Side-chain changes in a minibinder against an ASCH domain-containing protein

The target was an ASCH domain-containing protein from Pseudomonadota.

Target sequence: MSASTPVVEAFVAHARAALPQENIGRYKIRTYSSSRAVGDAIIGLILSGEKTGTFSLAAEFDGQPDAIPQVGDYYVITNFDGEPALLYRVTAIEQVQFTGINDEHVQVEGPAARTVAVWRKIHWDYWGAILRAQGREPSETMPVIFQRFELLFPRDR

Starting binder sequence: QNKIEDNRLQLQFFVLFSEEQQKDILKEALENGMSKEEIEKYIEYAEDIGDDVEDIKEYFEELVKQ

Structure prediction before any mutation:
């Protein structure tokens, strides 16, 4: 989990001022990709309202139980340059085996990834590469954390 | 090479991009030294999952002739 920076703190201060009823408390920071182009595409899908959830390997949080997403968590998503791009609140969490990700789950993705077949291929290859770099292998039963979120700031884009 | 790893991530997520962005990704990957064979595997995958890749395949075939 990334530590906050002055530019992120200023972004959150603007979000709090714009959304006083939300009572935005503590927040976590995340960058979606080490690729500028992929990260920008994902941020764009969230800002347009086309992407309303995300998926993480449960193994990402091994030894870091406090980092596991929970309902009510606030996230600031930063772009490739570390700039804050959006803030959302987690509204639902489910842990599901990789092969248990179904048609309903994948509807949270942008349109191109809203089939189980496409979702599985992308994530098998992506997470497989990460796991193999650690000396591990992907598994059809590997636990996945599914989350739904609501974009809070900026809104009406 | 960091540039090739960036292109590989873009190709893993290829279907998220518009056709114009896809062409830019292919050109950049080839220019950065990724093998033609590796790039072709990603195009084949997009075709297998139902994307209309005919224009993309033609673009890439012309690109490798240069």
């Amino acid at each position: 989990m990334s530590a906050s920076t002055p530019v992120v703190e200023a972004f959150v201060a603007h979000a709090r001022a714009a959304l006083p009823q939300e009572n935005i408390g503590r927040y976590k920071i995340r960058t979606y990709s080490s690729s500028r182009a992929v990260g920008d595409a994902i941020i764009g899908l969230i800002l347009s309202g086309e992407k309303t959830g995300t998926f993480s390997l449960a193994a990402e949080f091994d030894g870091q139980p406090d980092a596991i997403p929970q309902v009510g968590d606030y996230y600031v998503i930063t772009n490739f340059d570390g700039e804050p791009a959006l803030l959302y609140r987690v509204t639902a969490i489910e842990q599901v085996q990789f092969t248990g990700i179904n048609d309903e789950h994948v509807q949270v993705e942008g349109p191109a990834a809203r089939t189980v077949a496409v979702w599985r291929k992308i994530h098998w290859d992506y997470w497989g590469a990460i796991l193999r770099a650690q000396g591990r292998e992907p598994s059809e039963t590997m636990p996945v954390i599914f989350q739904r979120f609501e974009l809070l700031f900026p809104r009406d884009r | 090479q960091n540039k090739i790893e960036d292109n590989r991530l873009q190709l893993q997520f290829f279907v998220l991009f518009s056709e114009e962005q896809q062409k830019d990704i292919l050109k950049e990957a080839l220019e950065n030294g990724m093998s033609k064979e590796e790039i072709e595997k990603y195009i084949e995958y997009a075709e297998d999952i139902g994307d209309d890749v005919e224009d993309i395949k033609e673009y890439f075939e012309e690109l490798v002739k240069q």

However plausible they seem, all structures and binding effects reported here were computed, not measured.

In round 1, the predicted effect of F13->N and F17->Y on binding was negative. In the starting binder, F13 on helix 1 lay against target V38, I122 and Y126, and loop residue F17 against target A37, V38 and A41. The variant could not be placed reliably. Added polarity may have suited these largely nonpolar surfaces poorly, and the starting design remained the parent.

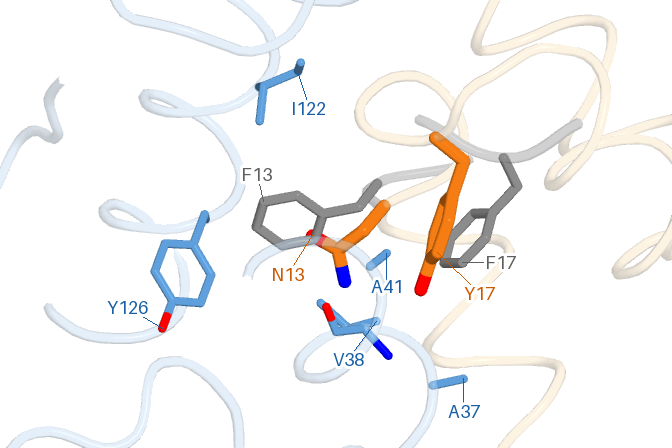
F13->N and F17->Y near target A37, V38, A41, I122 and Y126, with old side chains gray, new ones orange and target residues blue. These views use one predicted model apiece and draw its polar contacts as dashes; the text goes by what most predictions agree on, which may be fewer bonds.

With Q12->I in round 2, the binder was predicted to grip the target far better. On helix 1, Q12 had only grazed target I122, D125 and Y126, whereas isoleucine rested firmly against them. A branched hydrocarbon probably complemented the target's isoleucine and tyrosine ring better than a flexible amide. This variant became the parent.

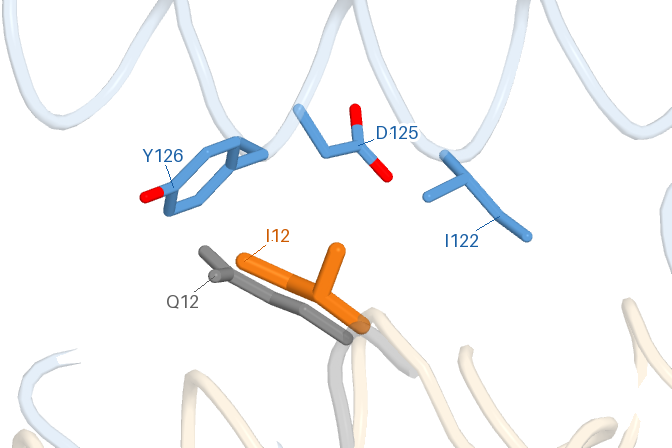
Q12->I beside target I122, D125 and Y126.

In round 3, with Q10->G and I49->A, modelled recognition of the target was far poorer than in the parent. Glycine on helix 1 gave up the contact with target A37 and only brushed V38, while alanine on helix 3 scarcely reached target V118. The binder shifted, and its D6 lost a hydrogen bond to target S35. Both changes removed packing surface, and glycine may also have loosened the helix. Neither was kept.

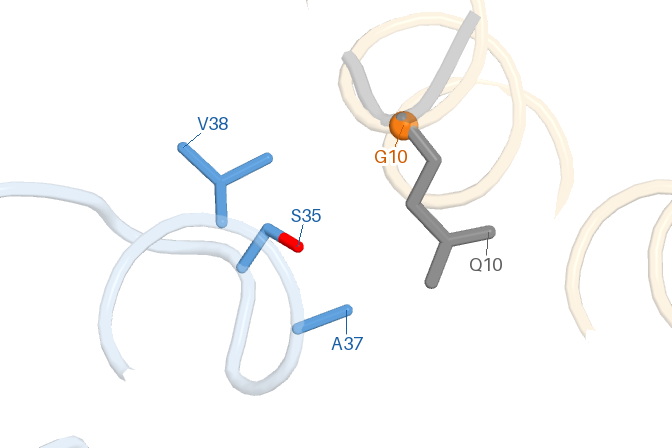
Q10->G with target S35, A37 and V38.

The round 4 variant, carrying M34->L, I49->L and D51->Y, showed improved binding in the prediction. Binder L49 reached target A117 and K121 as well as V118. Unlike the aspartate it replaced, loop residue Y51 lay against target V118 and hydrogen-bonded to the backbone of A112. Binder position 34 made no lasting contact before or after. The wider coverage around target V118 plausibly helped, though no change could be credited alone. All three passed into the new parent.

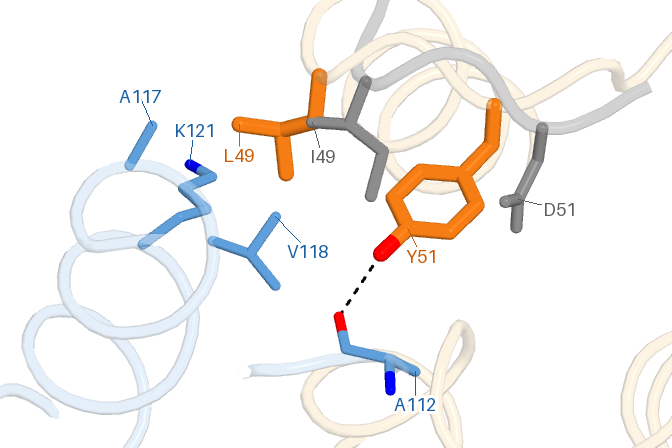
I49->L and D51->Y with target A112, A117, V118 and K121.

In round 5, the computed effect of F13->Q and V15->L on binding was negative. Binder Q13 held target Y126 but lost V38 and I122, and position 15, also on helix 1, moved from target A112 to I122. The binder repositioned, with its D6 bonding to target S34 instead of S35. Glutamine apparently could not span the pocket as the ring had. The parent was retained.

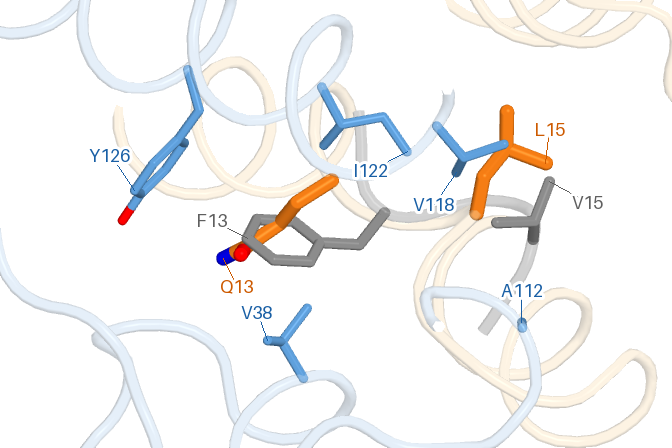
F13->Q and V15->L with target V38, A112, V118, I122 and Y126.

With Q10->S and I12->T in round 6, the binder was expected to grip the target far worse. Binder S10 touched target V38 instead of A37, and T12 kept only target Y126, suggesting that threonine was too small or polar for the site. Binder F13 also lost target V38. New hydrogen bonds, from binder D6 to target S34 in place of S35 and from binder Y45 to target D125, did not appear to compensate. The pair was dropped.

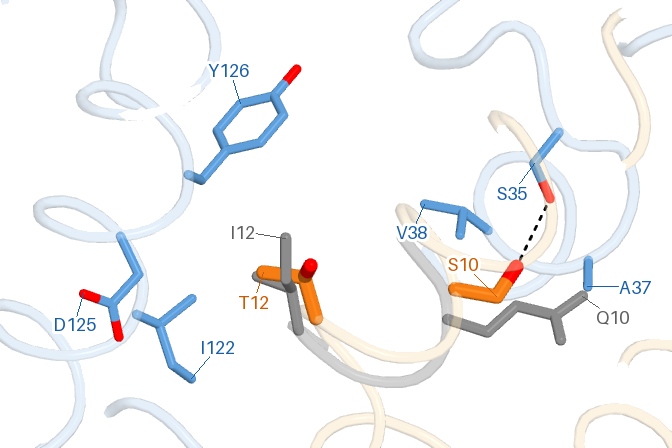
Q10->S and I12->T with target S35, A37, V38, I122, D125 and Y126.

In the round 7 variant, with D6->Y and I12->M, predicted recognition was far poorer than in the parent. No dependable binding position emerged, so the new contacts were unknown. The changes removed the helix 1 aspartate that bonded to target S35 and the branched side chain against target I122, and either loss could have mattered. Both changes were discarded.

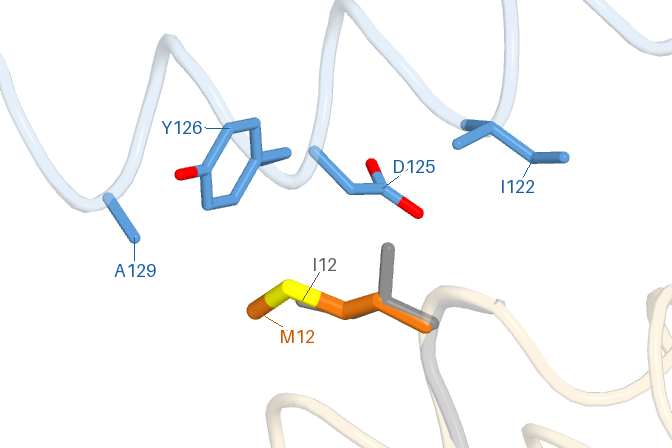
I12->M near target I122, D125, Y126 and A129.

The L49->M variant of round 8 showed essentially unchanged binding in the model. Methionine kept target A117 and V118 but lost K121, while binder Y45 gained a hydrogen bond to the backbone of target A117. The site seemed to accept either sizeable nonpolar side chain. Leucine stayed in the parent.

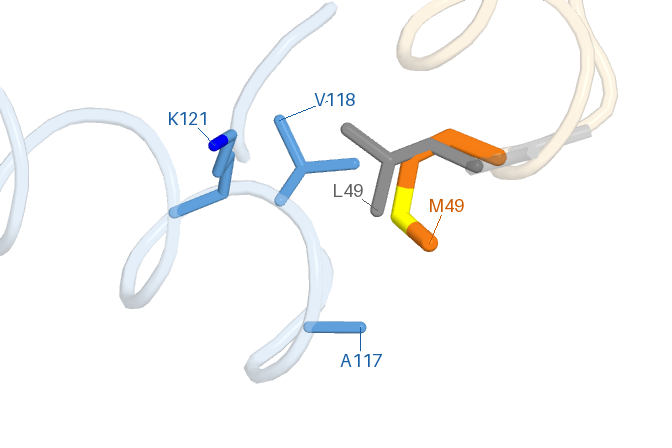
L49->M beside target A117, V118 and K121.

In round 9, the predicted effect of F14->L on binding was negative. Neither side chain at this helix 1 position touched the target consistently, and the only new contact was between binder Y51 and target A112. The contacts did not explain the result, although the ring may have supported the binder's own fold. F14 was retained.

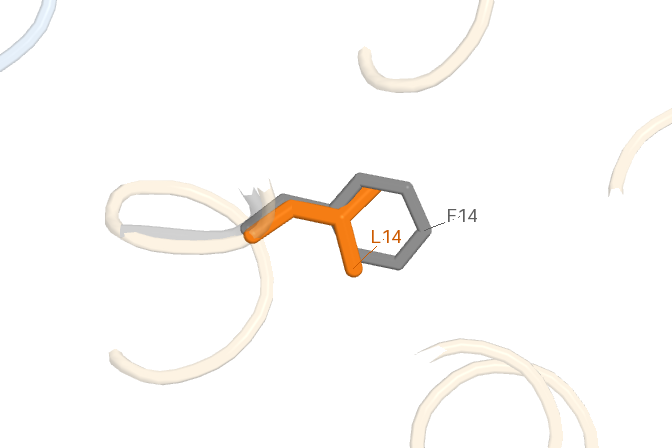
F14->L, with no target residue close enough to be drawn.

With I12->M and F13->L in round 10, the modelled binder gripped the target far worse. Binder M12 kept target D125 and Y126 but traded I122 for A129, and L13 held only target Y126. Binder D6 and L9 both left target S35. On helix 3, Y45 bonded to target D125 and L49 reached target I122, apparently without making up for these losses. Hydrophobicity without the matching shape thus seemed insufficient, and the parent stood.

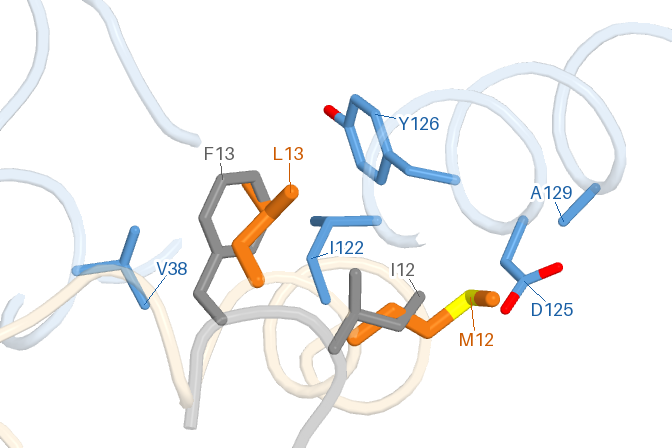
I12->M and F13->L with target V38, I122, D125, Y126 and A129.

In the I12->V variant of round 11, computed recognition was poorer than in the parent. Valine still met target I122, D125 and Y126, so no lost partner accounted for the decline. Being one carbon shorter, it probably filled the same space less completely. Isoleucine was kept.

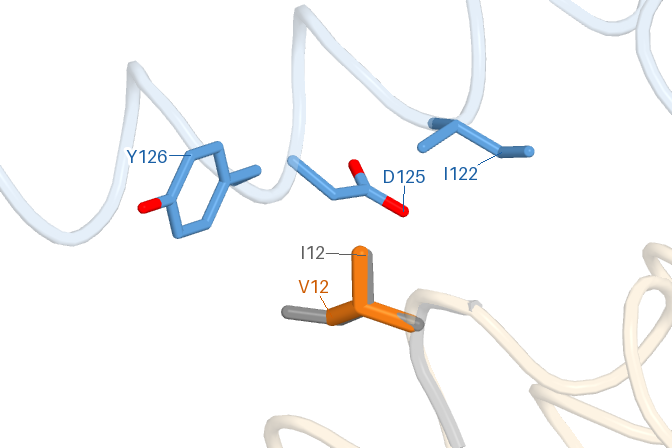
I12->V beside target I122, D125 and Y126.

The round 12 variant, with L9->F and F13->L, showed reduced predicted binding. On helix 1, position 9 kept target Y126 but left S35 for A129 and I130, while L13 again lost target V38 and I122. In the shifted complex, binder Q10 left target A37 and bonded to S33 and Y126, and binder D6 lost target S35. A ring at position 9 did not appear to substitute for one at 13, and neither change was adopted.

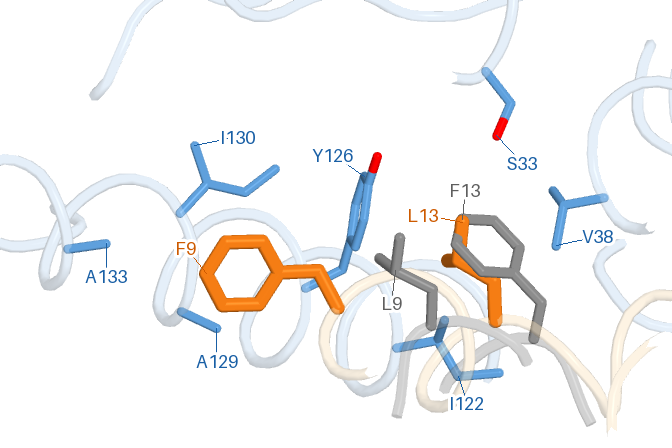
L9->F and F13->L with target S33, V38, I122, Y126, A129 and I130.

In round 13, the expected effect of L9->R and Q10->L on binding was negative. Binder R9 lay along target Y126, A129 and I130, away from S35, and L10 exchanged target A37 for V38 and Y126. The binder moved, its L16 reaching target A112 and A113 and its F13 trading target V38 for H123, while its D6 lost the bond to target S35. The new contacts may have come at the cost of a better seating of helix 1. The parent was unchanged.

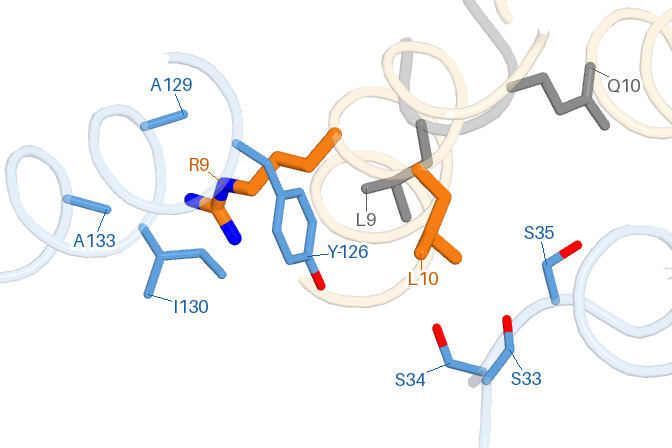
L9->R and Q10->L with target S33, S34, S35, Y126, A129 and I130.

With D24->A and Y45->W in round 14, the binder was predicted to grip the target better. On helix 3, tryptophan kept the tyrosine's contact with target K121 and extended to I122. Position 24, on helix 2, stayed clear of the target. The larger ring offered a plausible explanation, but alanine could also have stabilized its helix, and the changes were not tested apart. This variant became the parent.

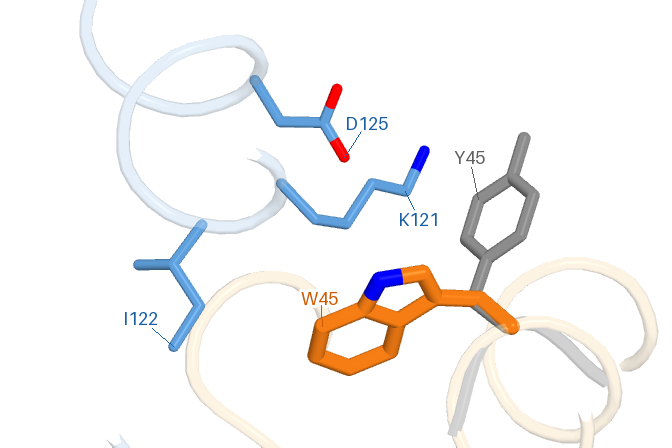
Y45->W beside target K121, I122 and D125.

In round 15, with F17->S and Y51->H, modelled recognition was far poorer than in the parent. The variant had no reliable placement on the target. Serine presumably could not cover target A37 and V38 as phenylalanine had, and histidine may have been too short to reproduce the tyrosine's bond to the backbone of target A112. Both changes were rejected.

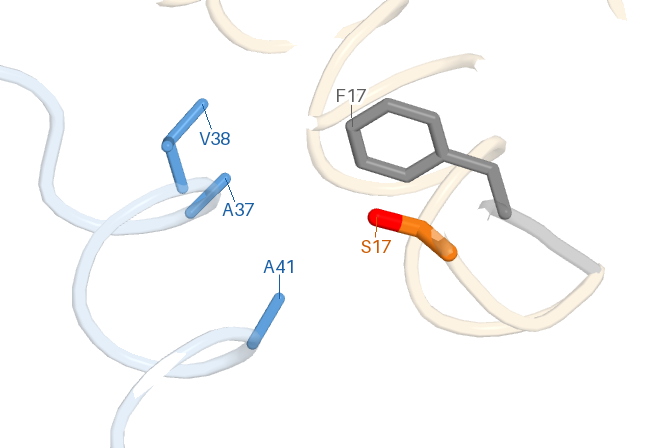
F17->S near target A37, V38 and A41.

The L9->W variant of round 16 showed about the same predicted binding as the parent. Tryptophan preserved the contacts with target S35 and Y126, reached A129 and hydrogen-bonded to S34. The site evidently had room for a large ring, but the added contacts brought no clear benefit, and leucine was retained.

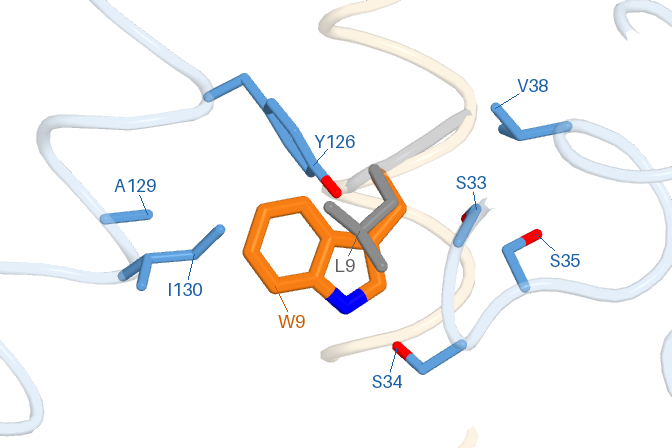
L9->W with target S33, S34, S35, V38, Y126, A129 and I130.

The best design was that of round 14, carrying Q12->I, D24->A, M34->L, Y45->W, I49->L and D51->Y. Its interface was modelled with confidence, and its predicted binding was far better than that of the starting design.

Final binder sequence: QNKIEDNRLQLIFFVLFSEEQQKAILKEALENGLSKEEIEKYIEWAEDLGYDVEDIKEYFEELVKQ

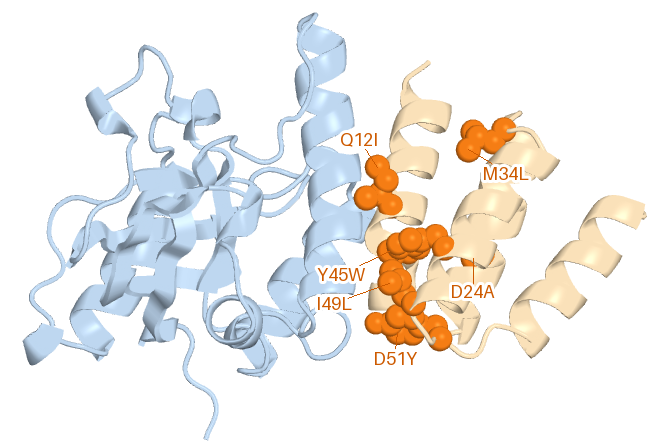
The final complex, with the target pale blue, the binder pale orange and side chains that differ from the start shown as orange spheres.

Overall, the predictions favored close nonpolar packing around target V38, V118, I122 and Y126. On binder helix 1, the clearest preference was for isoleucine at position 12, which outperformed glutamine and valine in single changes. Phenylalanines at 13 and 17 covered the surface around target V38, and every variant replacing either fared worse, though always alongside another change. Binder D6 bonded to target S35, Q10 rested on target A37, and position 9 accepted leucine or tryptophan against target S35 and Y126.

Elsewhere on the binder, the predictions favored leucine or methionine at 49 and, as parts of combined changes, tryptophan at 45 against target K121 and I122 and tyrosine at 51, which paired packing with a backbone hydrogen bond. They argued against smaller or more polar side chains at the main packing positions, against replacing F14 with leucine despite its distance from the target, and against changes that gained contacts while displacing helix 1 from target S35 and V38.